The target is dynein light chain roadblock from an arthropod, a small subunit of the dynein motor complex. Its site is a largely hydrophobic groove between the N-terminal helix and a beta sheet, with charged residues along the rim.

Target sequence: MATEVEETIKRIQAHKGVMGVIIVNHEGIPIKSSLDNATSVLYSGLIGQLTEKAKNVVREMDSTNELTFLRVRSRRHEILIAPDREFILIVIQNTAD

Starting design, a 63-residue minibinder: MSYFEELKEKAKKNPKYRKEVEKTEREIKEEKERIEKGGGSIEEIILILVYLLRYDFILLLVQ

Backbone model:
């Protein structure tokens, strides 16, 4: 199982424009990252706060619903966020036109 | 039987975790089949990773 996780991370990193993959625990601490430590901590904190707000929006709109995927597109980057009960998976990708 | 397979059996015998383990195994299988049929978007691969991490976390709790 650990080998399959590592291989899957490599497959994500091989996608065009992928700059980083971060796995964050339920406390907002990066537990695995392809980026330097300072960047990982900063991004994990910012994205964790954003994700909590998005979860609340989805829940307020429909209390039986749950956020499963969040995509944030900006001029230079697309942030792909997959929240889970125990983790948040974050992928940062260059924006392609 | 490997140590990893023993953990899987232990998790399937624990009613607290059994349903989630079986669901996660099914989701992994279904997503892999979708990718083989011409899927394989980065989103689908991200989902497989989420399911694999969930599975590993459950096995650690059974430990």
């Amino acid at each position: 199982m650990a080998t399959e996780v590592e291989e899957t991370i490599k497959r994500i990193q091989a996608h065009k424009g992928v700059m980083g993959v971060i796995i964050v625990n339920h406390e907002g601490i990066p537990i695995k990252s392809s980026l330097d430590n300072a960047t990982s901590v900063l991004y994990s904190g910012l994205i964790g706060q954003l994700t909590e707000k998005a979860k609340n929006v989805v829940r307020e709109m429909d209390s039986t619903n749950e956020l499963t995927f969040l995509r944030v597109r900006s001029r230079r980057h697309e942030i792909l966020i997959a929240p889970d009960r125990e983790f948040i998976l974050i992928v940062i990708q260059n924006t392609a036109d | 039987m490997s140590y990893f397979e023993e953990l899987k059996e232990k998790a399937k015998k624990n009613p607290k975790y059994r349903k989630e383990v079986e669901k996660t195994e099914r989701e992994i299988k279904e997503e892999k089949e979708r990718i083989e049929k011409g899927g394989g978007s980065i989103e689908e691969i991200i989902l497989i990773l989420v399911y694999l991490l969930r599975y590993d976390f459950i096995l650690l709790l059974v430990q």

The binder's third helix lies along this groove, running from target His15 and Leu80 at one end toward target Met1 and Glu86 at the other. All structures and binding effects described here come from computation rather than measurement. Each variant is built on the running best and compared with it, beginning with the starting design.

For p.Arg54Ala, predicted affinity is sharply down. Binder Arg54, on the third helix, forms a salt bridge with target Asp84. Alanine has neither the charge nor the reach for that pairing, which probably explains why the variant has no reliable bound position.

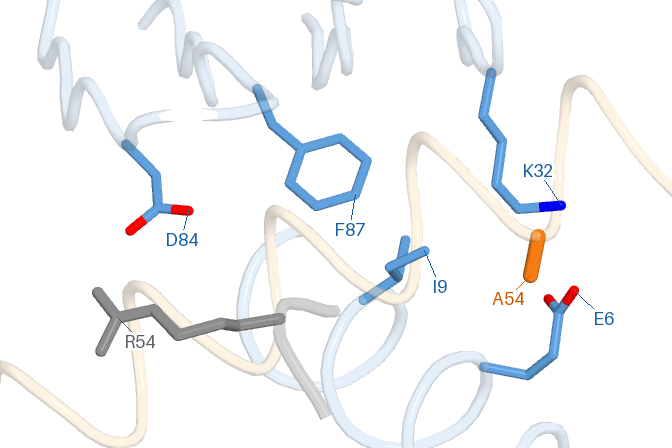
The change p.Arg54Ala is laid onto the earlier pose near target Asp84 and Phe87, with the old side chain gray, the new one orange and target residues blue. Here and below, any dashes link polar atoms that lie close in one sampled model; a bond that most other predictions lack is treated as absent in the text.

Predicted affinity following p.Ile45Tyr turns out essentially unchanged. Binder Ile45 rests against target Ile12. The larger tyrosine also reaches target Arg11 and His15, and the backbone of binder Ile42 gains a hydrogen bond to that histidine. The added contacts bring no clear benefit, and the change is not carried forward.

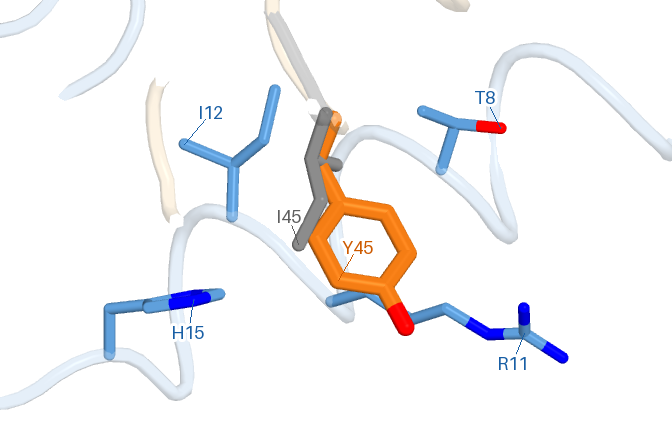
The change p.Ile45Tyr is shown with target Thr8, Arg11, Ile12 and His15.

As I read the prediction, p.Tyr55Phe is a non-event for binding. Either ring, late in the binder's third helix, lies against target Met1, suggesting that the hydroxyl contributes little. The binder keeps Tyr55.

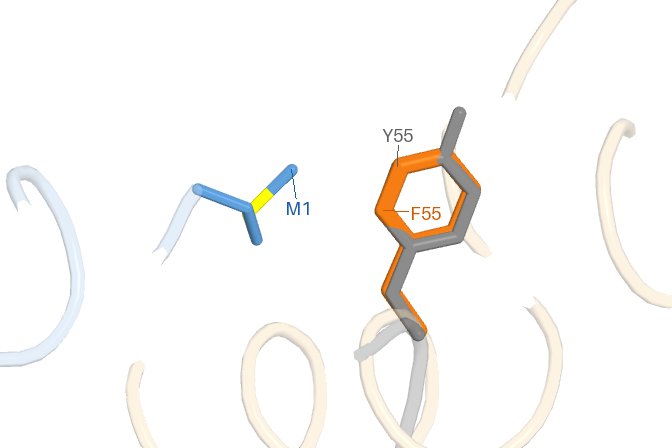
The change p.Tyr55Phe is shown beside target Met1.

All told, the p.Val50Arg + p.Arg54Asp variant is predicted to bind far more weakly. Binder Val50 sits against target Asp84 and Leu89, while binder Arg54 pairs with the same aspartate. The variant cannot be placed with confidence. A bulky charge in a snug spot and an acid facing another acid are both plausible causes, but their shares cannot be separated.

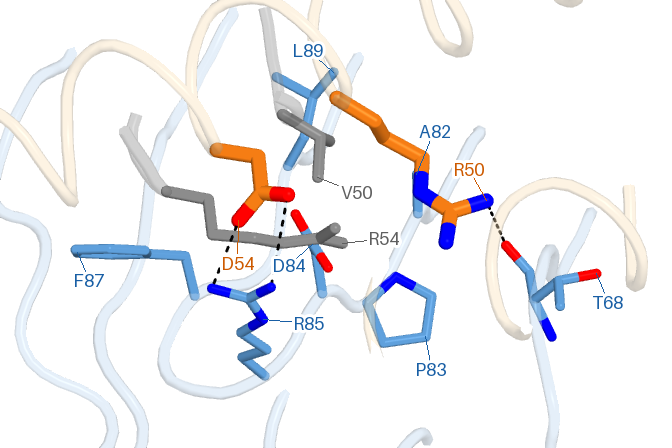
The changes p.Val50Arg + p.Arg54Asp are shown with target Asp84, Arg85, Phe87 and Leu89.

For p.Val50Phe, computed affinity is down. Phenylalanine preserves the hydrophobic character of the binder's valine, yet no dependable complex emerges. The space beside target Asp84 and Leu89 probably suits a compact side chain better than a ring, and the valine stays.

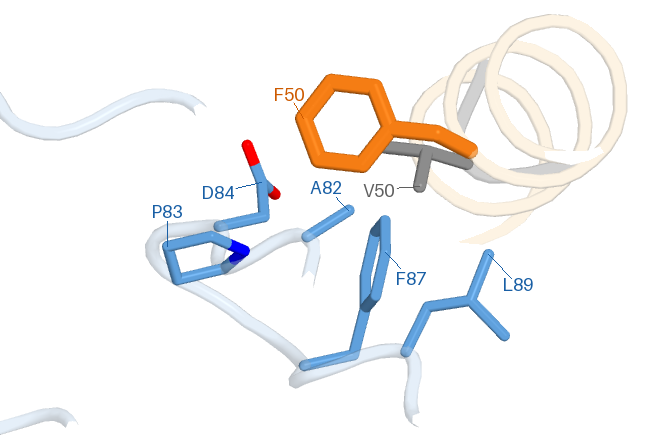
The change p.Val50Phe is shown with target Ala82, Asp84, Phe87 and Leu89.

Modelled affinity following p.Leu53Ile comes out about the same. Both side chains at this binder position meet target Val5, Ile23 and Phe87, so this nonpolar patch appears to accept either branching pattern. The running best retains leucine.

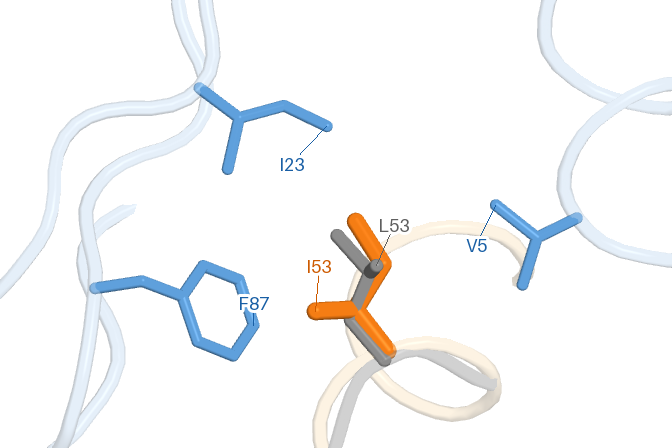
The change p.Leu53Ile is shown among target Val5, Ile23 and Phe87.

The way I see it, p.Leu52Asp + p.Tyr55Arg is a large predicted loss for binding. Binder Leu52 lies against target Met1, Glu4 and Val5, and binder Tyr55 also covers that methionine. With both replaced, the bound arrangement is uncertain. The pair trades nonpolar surface for charge and could put an acid beside target Glu4, though neither change is isolated.

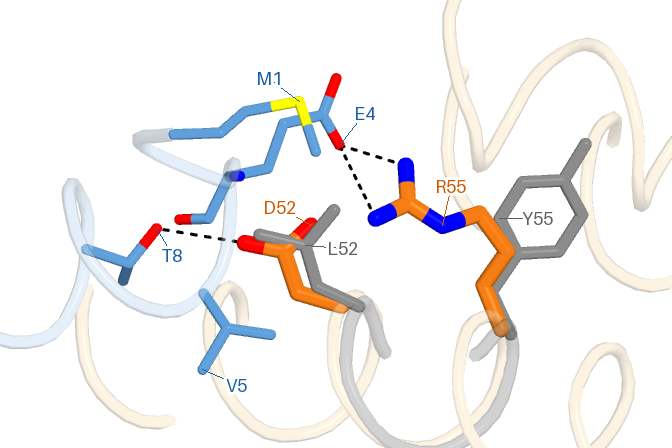
The changes p.Leu52Asp + p.Tyr55Arg are shown with target Met1, Glu4, Val5 and Thr8.

Overall, the p.Ile42Asp variant is expected to bind much more weakly. Binder Ile42, at the start of the third helix, nestles among target Ile12, His15 and Leu80. The aspartate variant finds no convincing fit, probably because a carboxylate would have to shed water to enter this mostly hydrophobic pocket.

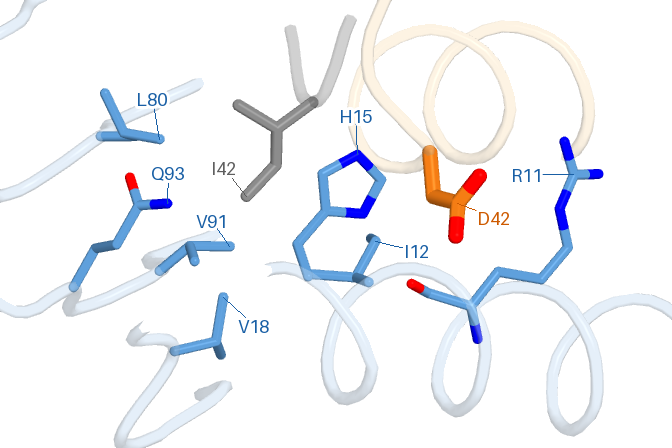
The change p.Ile42Asp is laid onto the earlier pose near target Ile12, His15 and Leu80.

For p.Phe57Arg, predicted affinity is flat. Binder Phe57 leans on Glu86 in a target loop, and arginine keeps that contact while adding a salt bridge. Water may compete for such a pairing at the rim, leaving little net gain. The starting design remains the running best.

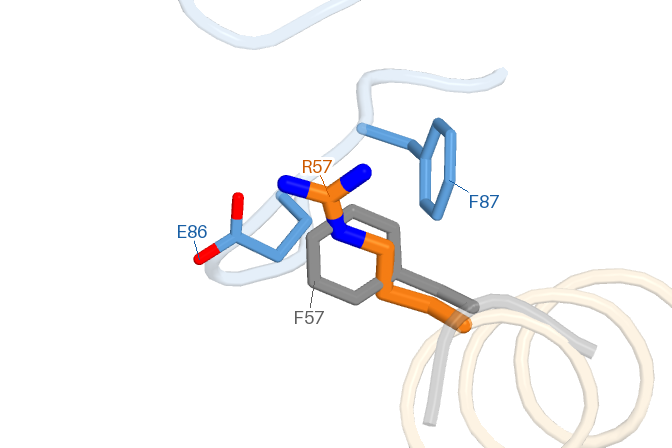
The change p.Phe57Arg is shown with target Glu86 and Phe87.

Computed affinity following p.Gly40Ile turns out far lower. Binder Gly40, in the loop before the third helix, only grazes target His15, so lost contact hardly explains why the variant has no trustworthy placement. The loop may need backbone angles that glycine adopts easily and a beta-branched residue resists.

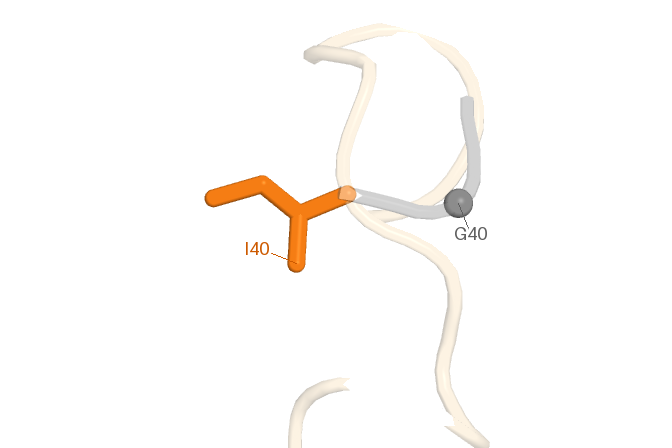
The change p.Gly40Ile is laid onto the earlier pose, with no target residue close enough to draw.

To my eye, p.Leu53Pro is a heavy loss for predicted binding. Binder Leu53 contacts target Val5, Ile23 and Phe87, whereas the proline variant yields no reliable complex. Since isoleucine is tolerated here, the likely trouble is the backbone: proline lacks the amide hydrogen that a helix uses and tends to kink it.

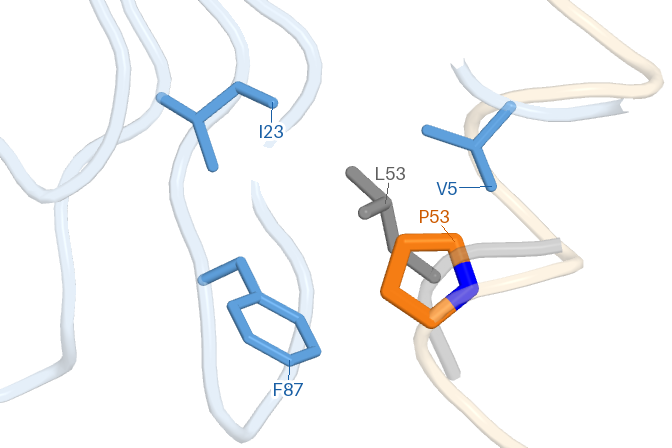
The change p.Leu53Pro is laid onto the earlier pose near target Val5, Ile23 and Phe87.

All told, the p.Ile46Glu + p.Leu52Ile variant is modelled as binding far more weakly. Binder Ile46 sits deep in the groove among target Ile12, Phe69, Leu80, Leu89 and Val91, while binder Leu52 lies by target Met1, Glu4 and Val5. The variant's position is unresolved. Burying glutamate seems the likelier cause, but the milder change at binder position 52 cannot be cleared.

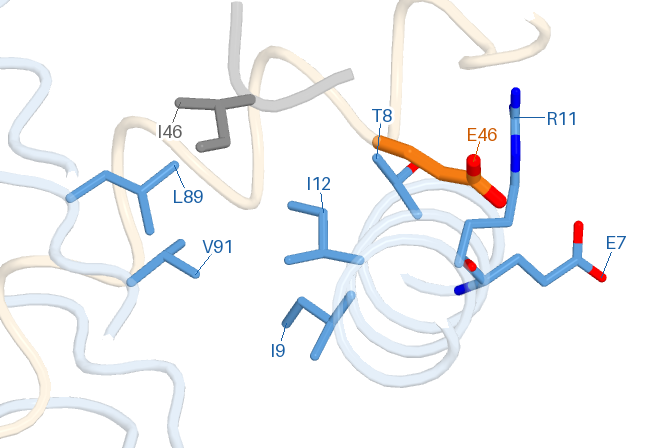
The change p.Ile46Glu is laid onto the earlier pose near target Ile12, Leu89 and Val91.

For p.Phe4Trp + p.Asp56Ile, predicted affinity is up. Binder position 4, on the first helix, and position 56, on the third, both touch target Met1 before and after. A broader ring and a nonpolar replacement for the acid plausibly enclose the methionine better, although neither can be credited alone. Both changes enter the running best.

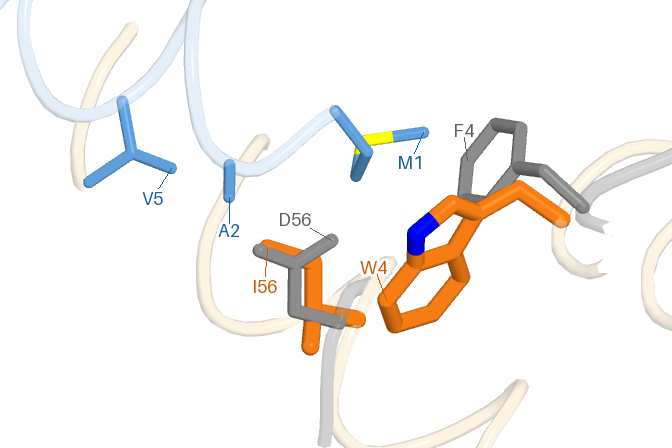
The changes p.Phe4Trp + p.Asp56Ile are shown with target Met1, Ala2 and Val5.

Expected affinity following p.Trp4Arg turns out lower. Arginine still reaches target Met1, and binder Leu52 picks up contact with it too, so the methionine is not left bare. An aromatic face probably suits its nonpolar side chain better than a flexible, charged partner does. The binder keeps Trp4.

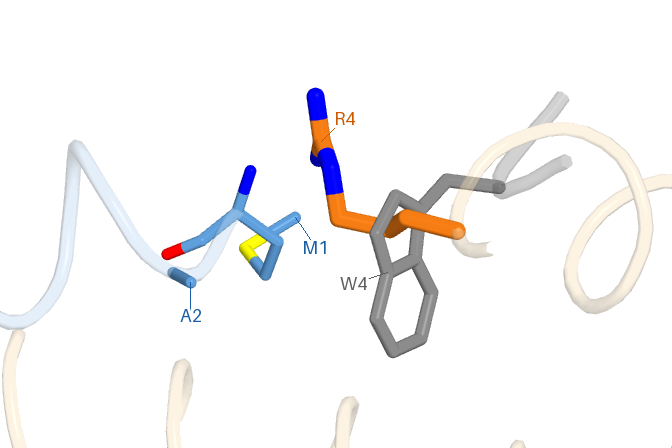
The change p.Trp4Arg is shown with target Met1 and Ala2.

As I see it, p.Lys8Arg + p.Phe57Ile makes no real difference to predicted binding. Binder Lys8, on the first helix, just brushes target Met1, and arginine holds no lasting contact. Isoleucine at binder position 57 keeps target Glu86 as a neighbour and adds target Phe87. Both positions look peripheral, and neither change is kept.

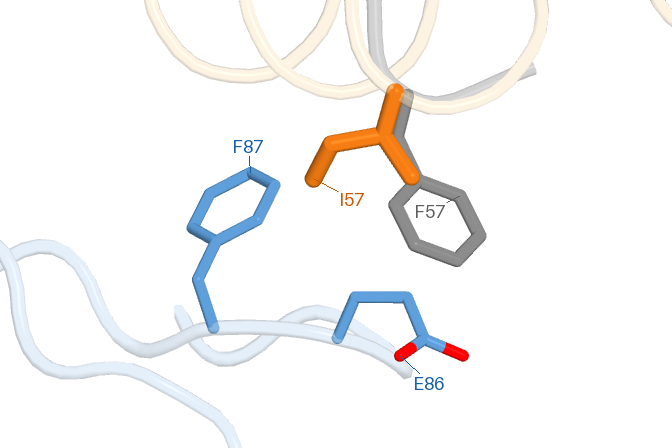
The change p.Phe57Ile is shown with target Glu86 and Phe87.

On balance, the p.Ile45Tyr + p.Leu53Val variant is predicted to bind more strongly. In the running best, binder Ile45 already meets target Arg11, Ile12 and His15; tyrosine keeps these and hydrogen bonds to the arginine. The smaller binder Val53 retains target Ile23 and Phe87 but gives up Val5.

Elsewhere, binder Ile42 gains a backbone hydrogen bond to target His15, and binder Arg54 and Phe57 reach target Phe87 and Ile31, respectively. Binder Glu43 loses its close packing with target Phe69 and Arg71, as does binder Ile46 with target Ile12. The helix may be settling differently. Tyrosine alone is neutral in the starting design and valine is not tested alone, so the credit stays with the pair, which is carried forward.

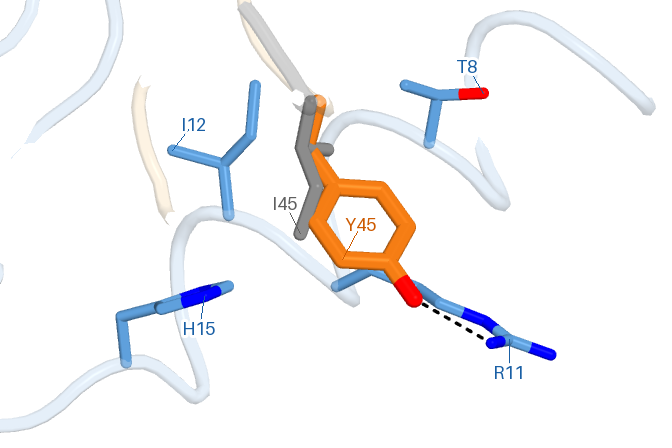
The change p.Ile45Tyr is shown beside target Thr8, Arg11, Ile12 and His15.

For p.Ile48Leu, computed affinity is up. Binder Ile48 scarcely reaches Thr8 on the target helix, whereas leucine rests against it, and binder Val50 gains contact with target Asp84. Leucine branches farther from the backbone and favors helices more, and either property could help. The change is kept.

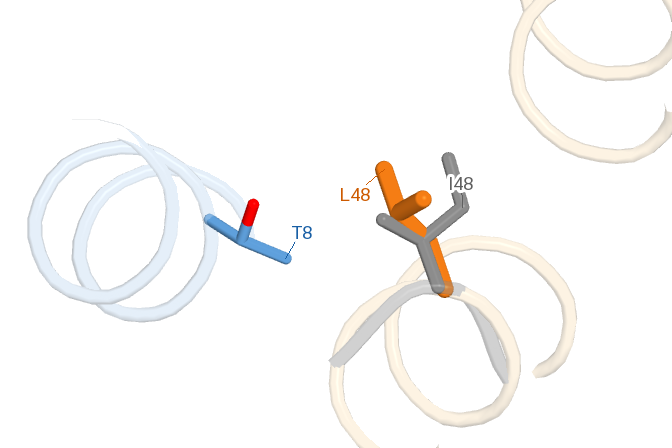
The change p.Ile48Leu is shown beside target Thr8.

The overall best carries p.Phe4Trp + p.Ile45Tyr + p.Ile48Leu + p.Leu53Val + p.Asp56Ile. It is predicted to bind far better than the starting design, and its interface is modelled with confidence.

Final sequence: MSYWEELKEKAKKNPKYRKEVEKTEREIKEEKERIEKGGGSIEEYILLLVYLVRYIFILLLVQ

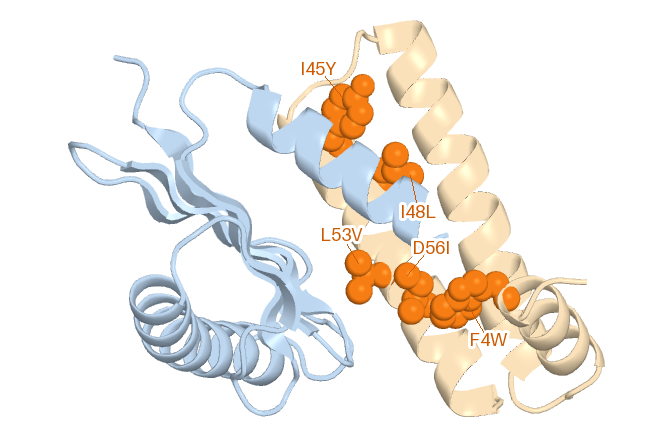
The whole final complex is shown with the target pale blue, the binder pale orange and the side chains that differ from the start as orange spheres.

Against this target, the predictions favor an unbroken helix with an aliphatic face. Binder Ile42, Ile46 and Leu49 fill the groove around target Ile12, Leu80 and Leu89, though the case for Leu49 rests on contacts alone. Binder position 50 appears to need a compact side chain such as valine. Position 53 accepts leucine or isoleucine, or valine in company with Tyr45.

Along the target helix, the favored binder residues are Leu48 against target Thr8, Leu52 against target Val5 and, when paired with Val53, Tyr45 beside target Arg11 and His15. Around target Met1, the predictions prefer a nonpolar enclosure such as binder Trp4 and Ile56 with an aromatic residue at 55. Binder Arg54 opposite target Asp84 is the best-supported charge pair; the bridges from binder Lys32 and Glu43 to target Glu4 and Arg71 are untested. Binder position 57 tolerates aromatic, aliphatic and basic side chains.

The predictions argue against charges on the binder's groove-facing surface, bulk at position 50, arginine at position 4, removing Arg54, proline within the binding helix, and a bulky branched replacement for Gly40 in the loop that leads into it.